User: What are the two sequences?

Advisor: The target is a DUF5361 domain-containing protein from Mycobacterium: MGRVRRYRAGGIVALTGILREHWGPVGGDLARAHWTWDDVGDGLPFNQFVQMVVYAPPGTAVYFAKNKGWTPDTYKLTDIGDGINWLIWAKTEDGMEGRNRPEPLWRPGDPIPEKQPTTTIRDYMRLVGMEGADDD

The starting design is a 65-residue minibinder: MSRRERRRRRRRAELRAYREAVRELREAIEIAENLPDKDSPANQRLLSFLRRKLERLERYVEEYE

The two are predicted to dock like this:
């Protein structure tokens, strides 16, 4: 509580988590800034390293890894997709009756969908209306 | 202001920063040592890294004292 530093104690907790889960991306961001792991604590002061990792902005490998490859724009596009799906549904008979409301599109933090063992190229073509283009 | 006086002020500021870094490294090590999966390969890699950095930093602080 009375510790007044350039970073908060929560930064150390976050650092340990990021280093455990995203060691490779942290190394990549170090390399992009022309640092090595050996430089941490020497040429790159430890508190600056903490700030670089914990507050990594969009465009860094750490940010990308933490967000499972998503960017702020990707989240926005997904929000738009949800809105469009809802508007289409609302104009259908199901929507007028409140049935079969569209599921939200997947986002980081949601359960990872199970792999569909029966999905094939033929199944995909059937879904998009391209049946009969390929009989094999 | 002399070159020697300017150098001494810079050294004192660096020493304070290094001592703060030592405290933070010790805290990080303590956190990692008390995690439920403390023996995982990822956590052991983290601990090895932090302990190595702490040892080196402590030697550097001793040289200033």
């Amino acid at each position: 509580m009375g510790r007044v530093r350039r970073y908060r104690a929560g930064g150390i907790v976050a650092l340990t988590g990021i280093l455990r889960e995203h060691w490779g991306p942290v190394g990549g961001d170090l390399a992009r800034a022309h640092w090595t792991w050996d430089d941490v604590g020497d040429g790159l002061p430890f508190n600056q390293f903490v700030q670089m990792v914990v507050y990594a902005p969009p465009g860094t490998a750490v940010y990308f890894a933490k967000n499972k490859g998503w960017t702020p724009d990707t989240y926005k596009l997904t929000d738009i997709g949800d809105g469009i799906n809802w508007l289409i549904w609302a104009k259908t008979e199901d929507g007028m009756e409140g049935r079969n409301r569209p599921e939200p599109l997947w986002r980081p933090g949601d359960p990872i969908p199970e792999k569909q063992p029966t999905t094939t190229i033929r199944d995909y073509m059937r879904l998009v209306g391209m049946e009969g283009a390929d009989d094999d | 202001m002399s070159r020697r006086e300017r150098r001494r002020r810079r050294r004192r500021a660096e020493l304070r920063a290094y001592r703060e870094a030592v405290r933070e490294l010790r805290e990080a090590i303590e956190i990692a040592e008390n995690l439920p999966d403390k023996d995982s390969p990822a956590n052991q890699r983290l601990l090895s890294f932090l302990r190595r950095k702490l040892e080196r930093l402590e030697r550097y602080v001793e040289e200033y004292e």

User: Where does the binder sit?

Advisor: Two binder helices and their connecting loop face a mostly helical site. It includes the target's Ile12, Val13, Thr16, Leu19, Arg20, Trp23, Trp37 and Phe46, along with loops carrying Tyr7 and Val40 to Asp42. All structures and binding outcomes here are computed predictions, with none measured experimentally.

User: What does the binder mutation Leu46→Glu do?

Advisor: It is predicted to weaken binding greatly. Leu46, in the second helix, rests against the target's Thr16, Leu19 and Arg20, while the variant has no reliable placement. Burying a carboxylate probably costs more than the nearby arginine can repay.

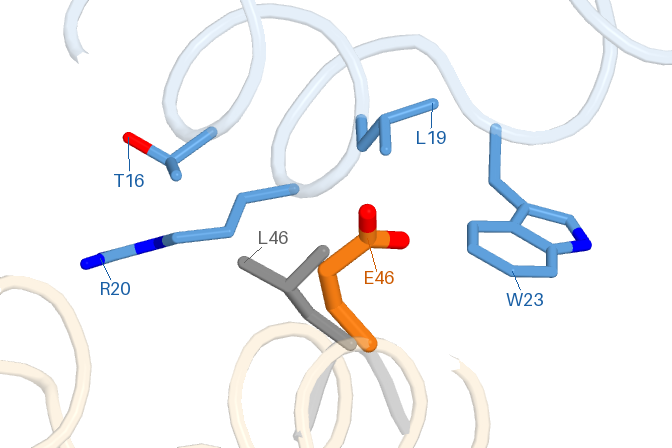
Leu46→Glu is overlaid on the earlier pose, with the old side chain gray, the new one orange, and target Thr16, Leu19, Arg20 and Trp23 blue. These views use one predicted model apiece and draw its polar contacts as dashes; the description keeps to bonds found in a majority of the models.

User: What about Lys53→Phe, further along that helix?

Advisor: This mutation is predicted to destabilize the complex severely, leaving its arrangement uncertain. Lys53 lies against the target's Val40 and hydrogen-bonds to the backbone of Trp37, Asp38 and Val40. A rigid ring cannot donate those bonds and may be hard to accommodate.

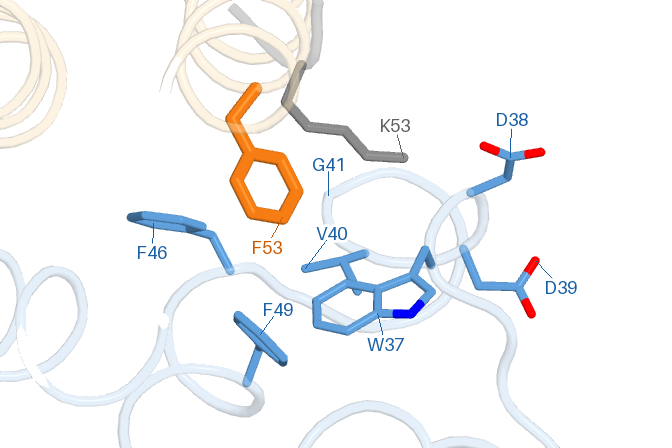
Lys53→Phe is shown with target residues including Trp37, Asp38, Val40 and Phe46.

User: And Asp37→Gly/Phe49→Asn?

Advisor: The pair is predicted to weaken binding sharply, and no dependable pose emerges. In the baseline, the loop's Asp37 forms a salt bridge with target Arg20, and the second helix's Phe49 nestles against target Trp23, Trp37 and Val40. Losing the charge, the hydrophobic ring or both could be responsible.

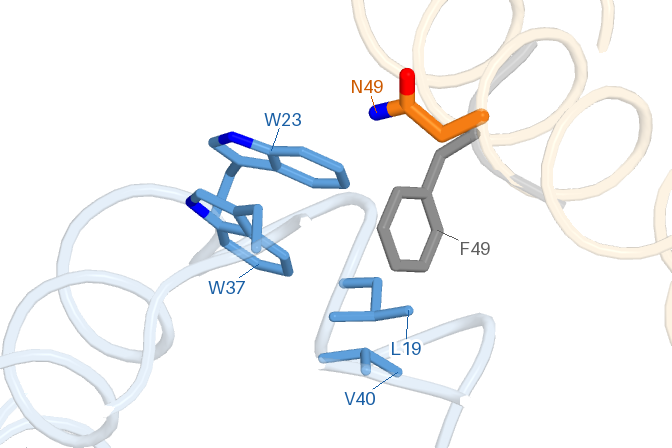
Phe49→Asn is overlaid on the earlier pose beside target Leu19, Trp23, Trp37 and Val40.

User: How does Arg45→Glu fare?

Advisor: It is predicted to destabilize the complex greatly, with no trustworthy pose. Arg45, in the second helix, lies against the target's Trp23. An aromatic face generally suits a long, positive side chain better than a shorter, negative one, which may explain the result.

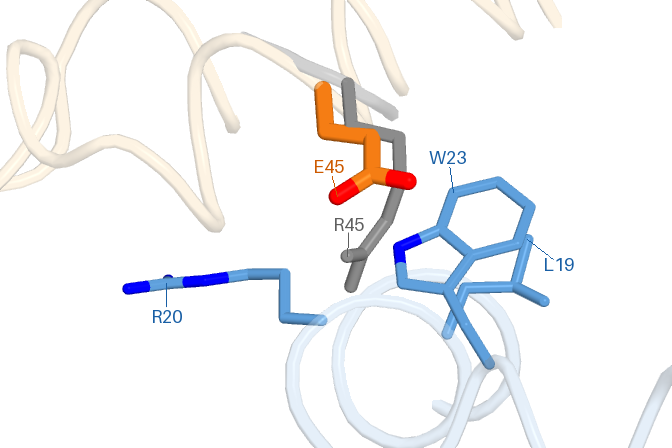
Arg45→Glu is shown with target Leu19, Arg20 and Trp23.

User: What happens with Glu20→Ile/Lys53→Met?

Advisor: Predicted binding is about unchanged, so the baseline stays. In the first helix, Ile20 reaches the target's Tyr7, where Glu20 had no steady partner. Met53 gives up lysine's hydrogen bonds but touches target Val40 and Phe46. The binder shifts, and its Arg56 trades a salt bridge with target Asp42 for backbone bonds to Asp38 and Val40. These gains may offset the losses.

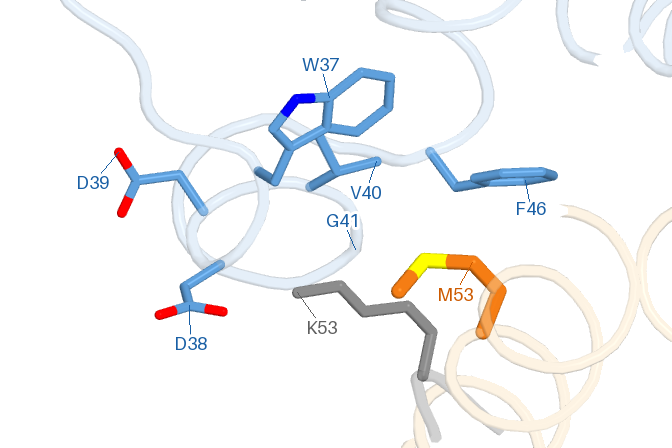
Lys53→Met is shown with target residues including Trp37, Asp38, Val40 and Phe46.

User: What does Leu35→Gln do in the loop?

Advisor: It is predicted to strengthen binding, and becomes the baseline. Leucine only leans on the target's Arg20, whereas glutamine keeps that contact and adds a hydrogen bond. Its amide probably suits arginine's polar tip better. Binder Ile31 also gains contact with target Ile12 and Thr16.

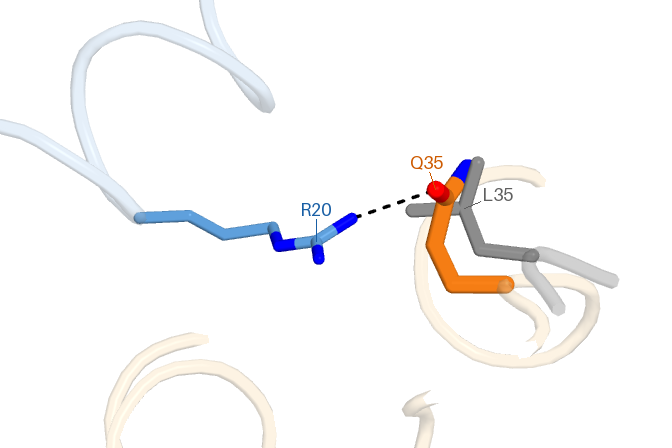
Leu35→Gln is shown beside target Arg20.

User: And Glu14→Ala in the first helix?

Advisor: The complex is predicted to be about as stable as before, and the mutation is not kept. Neither residue steadily touches the target. A hydrogen bond appears between binder Tyr60 and target Asp42, without evident benefit.

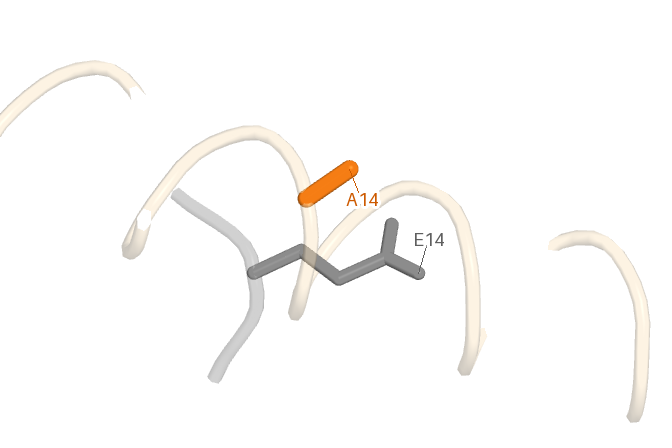
Glu14→Ala is shown with no target residue close enough to draw.

User: What about Asp37→Ala?

Advisor: This is predicted to weaken binding. Alanine cannot maintain the loop's salt bridge to target Arg20, and binder Glu24 and Ile31 lose contact with target Phe46 and Thr16, respectively. The charge pair seems to help seat the binder, so its loss may also have contributed in the earlier glycine round.

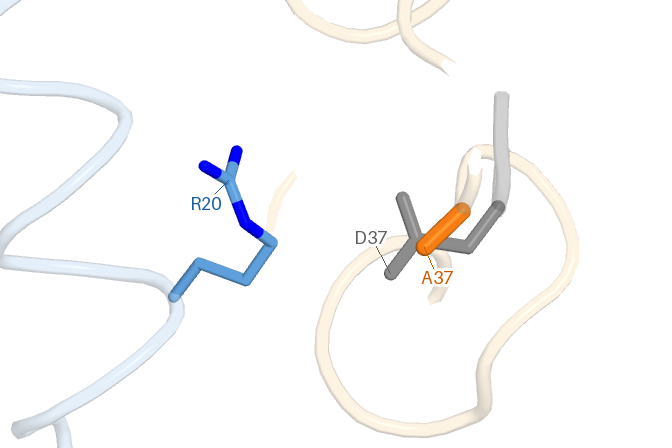
Asp37→Ala is shown beside target Arg20.

User: What does Leu46→Met do?

Advisor: It leaves predicted binding essentially level, and leucine stays. Methionine covers the same target residues, Thr16, Leu19 and Arg20. Taken with the glutamate round, this suggests the position needs hydrophobic character but allows some freedom of shape.

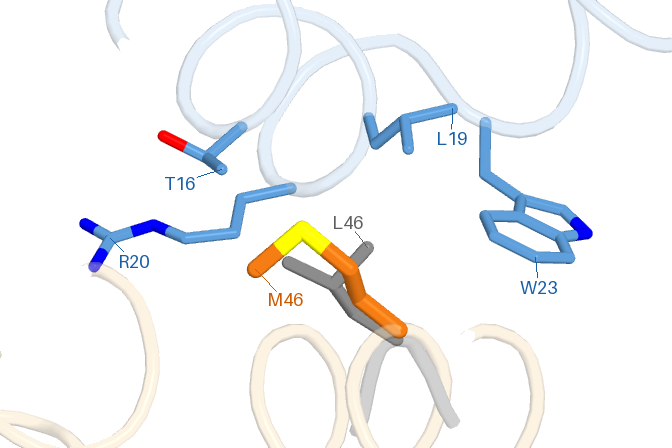
Leu46→Met is shown with target Thr16, Leu19, Arg20 and Trp23.

User: How about Glu24→Gln/Glu27→His in the first helix?

Advisor: Together they are predicted to stabilize the complex, and both join the baseline. Gln24 retains glutamate's contacts with target Ile12 and Phe46, adds Tyr7, and hydrogen-bonds to Asn47. Glu27 lay against target Arg8 and Ile12, whereas His27 meets Tyr7, Ala9 and Ile12. Largely neutral polar groups may suit this partly hydrophobic patch better than carboxylates, though neither mutation can be credited alone.

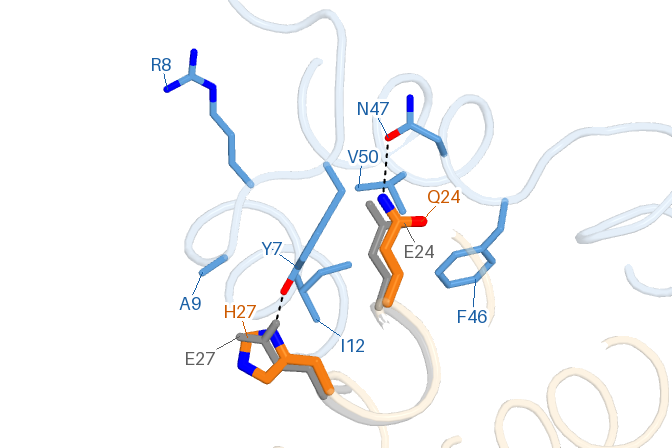
Glu24→Gln/Glu27→His is shown with target residues including Tyr7, Ala9, Ile12, Phe46 and Asn47.

User: And His27→Val/Lys53→Gln?

Advisor: That combination is predicted to weaken binding drastically. Val27 abandons histidine's contacts and only grazes target Val13. Gln53 touches target Val40 and Phe46, but of lysine's backbone bonds it keeps only the one to Val40. The binder shifts, and Gln24 loses target Phe46 and Asn47 while finding backbone partners. Both helices are disturbed, so the blame cannot be divided.

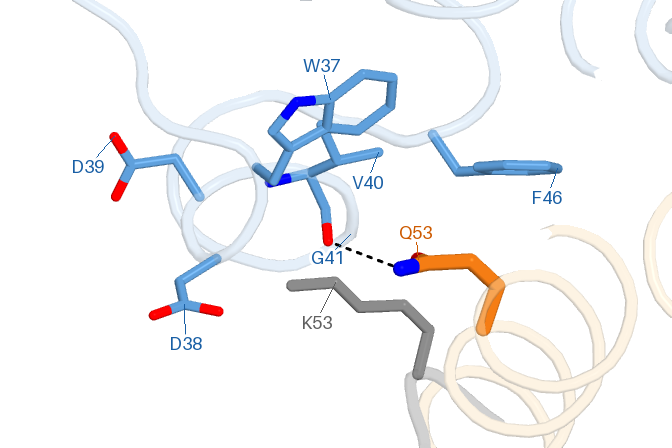
Lys53→Gln is shown with target residues including Trp37, Asp38, Val40 and Phe46.

User: What does Glu55→Arg do in the second helix?

Advisor: Predicted stability hardly moves, so Glu55 remains. Neither side chain has a steady target partner, which probably explains why reversing the charge is tolerated. Binder His27 slips off target Ala9 at no clear cost.

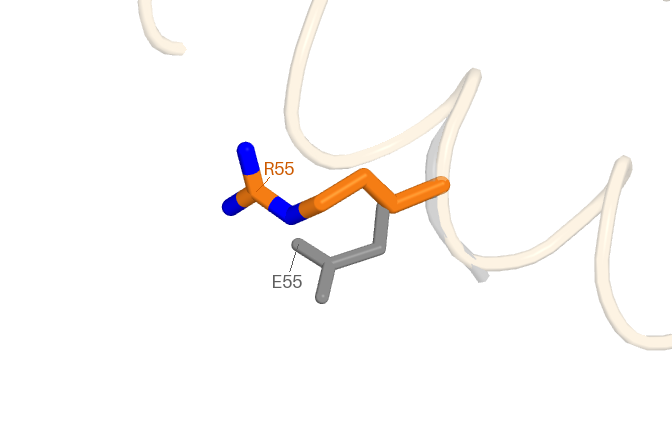
Glu55→Arg is shown with no target residue close enough to draw.

User: What about Arg4→Ser/Arg23→Pro?

Advisor: Binding is predicted to stay much the same, and the baseline stands. In the first helix, position 4 has no lasting target contact either way, and proline removes only Arg23's glancing touch on target Tyr7. Binder Ala21 picks up target Phe46.

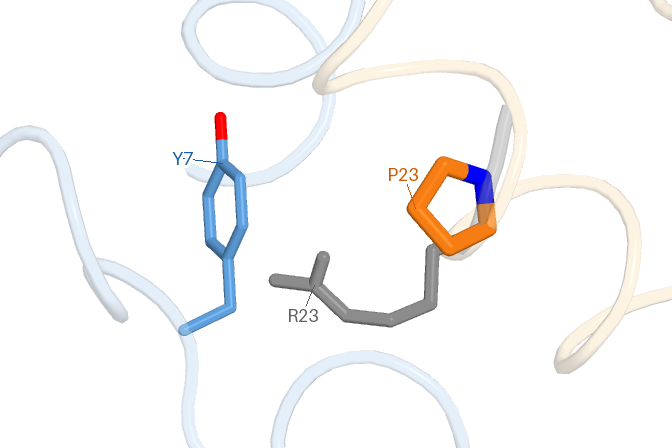
Arg23→Pro is shown beside target Tyr7.

User: And Arg19→Lys?

Advisor: It makes no real difference to predicted binding and is not adopted. This first-helix position keeps its positive charge, and neither residue engages the target steadily.

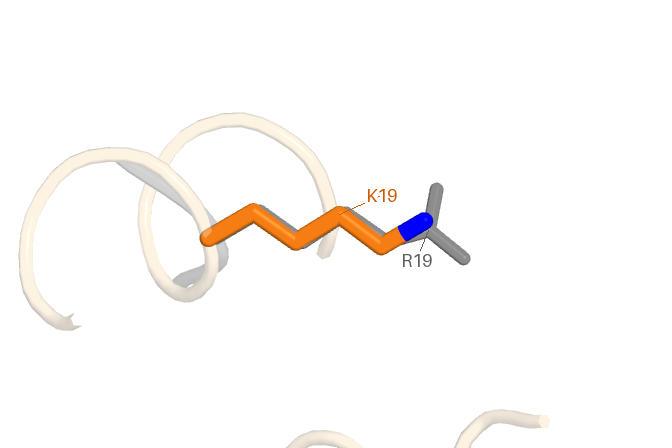
Arg19→Lys is shown with no target residue close enough to draw.

User: What does Arg23→Pro do alone?

Advisor: The predicted effect is again neutral, so arginine stays. The brush with target Tyr7 disappears, while binder Ala21 meets target Phe46 and binder Tyr18 hydrogen-bonds to target Asp42. Proline usually strains a helix, and these contacts do not explain why it is tolerated.

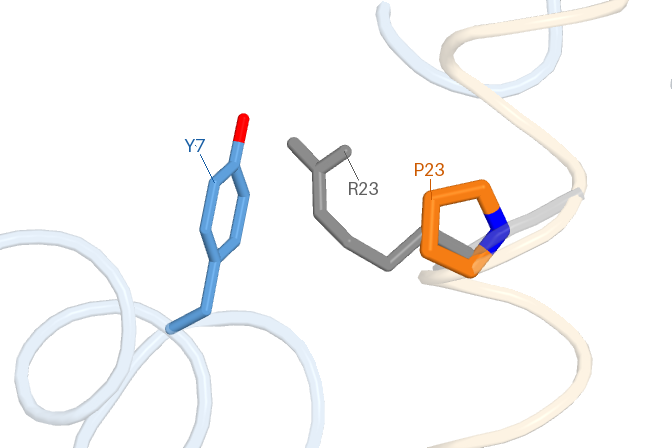
Arg23→Pro on its own is shown beside target Tyr7.

User: How does Gln24→Leu/Ala42→Gly fare?

Advisor: The pair is predicted to destabilize the complex. Leu24 still touches target Ile12 and Phe46, but loses Tyr7 and the hydrogen bond to Asn47. Gly42 removes alanine's faint contact with target Arg20 and may loosen the second helix. Either mutation could account for the decline.

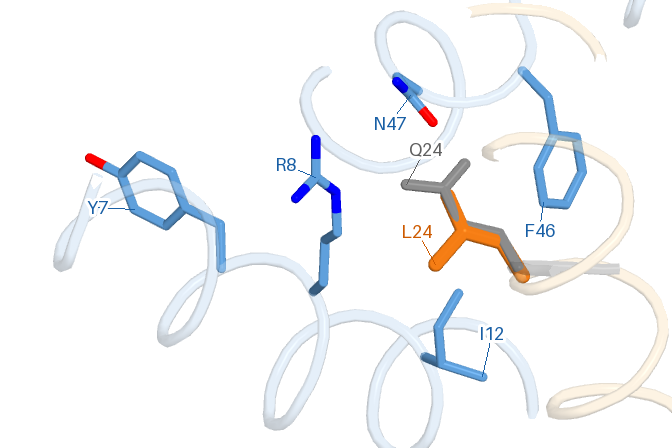
Gln24→Leu is shown with target Tyr7, Arg8, Ile12, Phe46 and Asn47.

User: And Arg4→Ser alone?

Advisor: Predicted binding holds steady, and the baseline is retained. Near the start of the first helix, neither residue makes a lasting contact with the target.

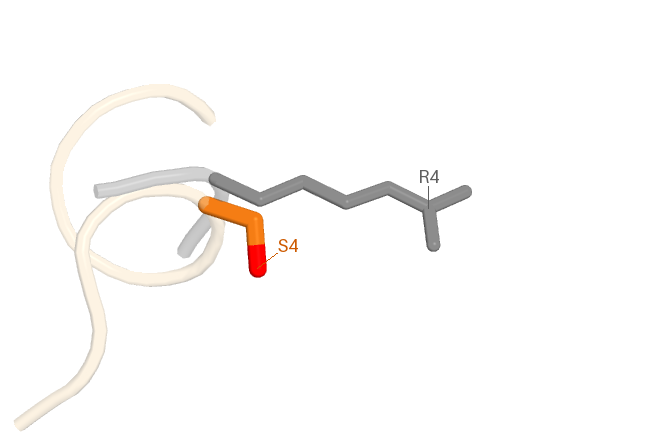
Arg4→Ser is shown with no target residue close enough to draw.

User: Which design is best overall?

Advisor: The one carrying Glu24→Gln/Glu27→His/Leu35→Gln has a confidently modelled interface and is predicted to bind far more strongly than the start. Its sequence is: MSRRERRRRRRRAELRAYREAVRQLRHAIEIAENQPDKDSPANQRLLSFLRRKLERLERYVEEYE

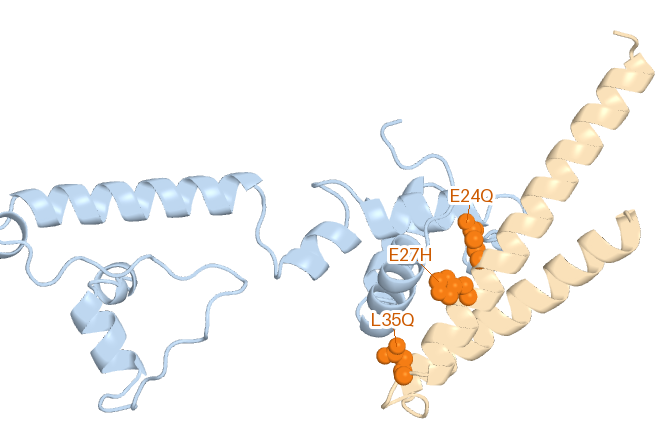
The final complex shows the target in pale blue and the binder in pale orange, with side chains changed from the start as orange spheres.

User: So what does this target want from a binder?

Advisor: The predictions favor hydrophobic packing bordered by well-placed polar groups. Binder position 46 suits leucine or methionine against target Thr16, Leu19 and Arg20. Phe49 covers target Trp23, Trp37 and Val40, with Arg45 also against Trp23 and Lys53 bonding to the backbone of Trp37, Asp38 and Val40.

In the binder's loop, they favor an amide at 35 and a carboxylate at 37, both holding target Arg20. In the first helix, they favor Gln24 and His27 together around target Tyr7 and Ile12, with Gln24 reaching Asn47. Binder Leu25 and Ile31, never varied, add hydrophobic contact.

They argue against glutamate at binder positions 45 or 46, phenylalanine at 53, and removing the charge at 37. The mutations tried at 4, 14, 19, 23 and 55, which have little or no target contact, barely alter predicted binding.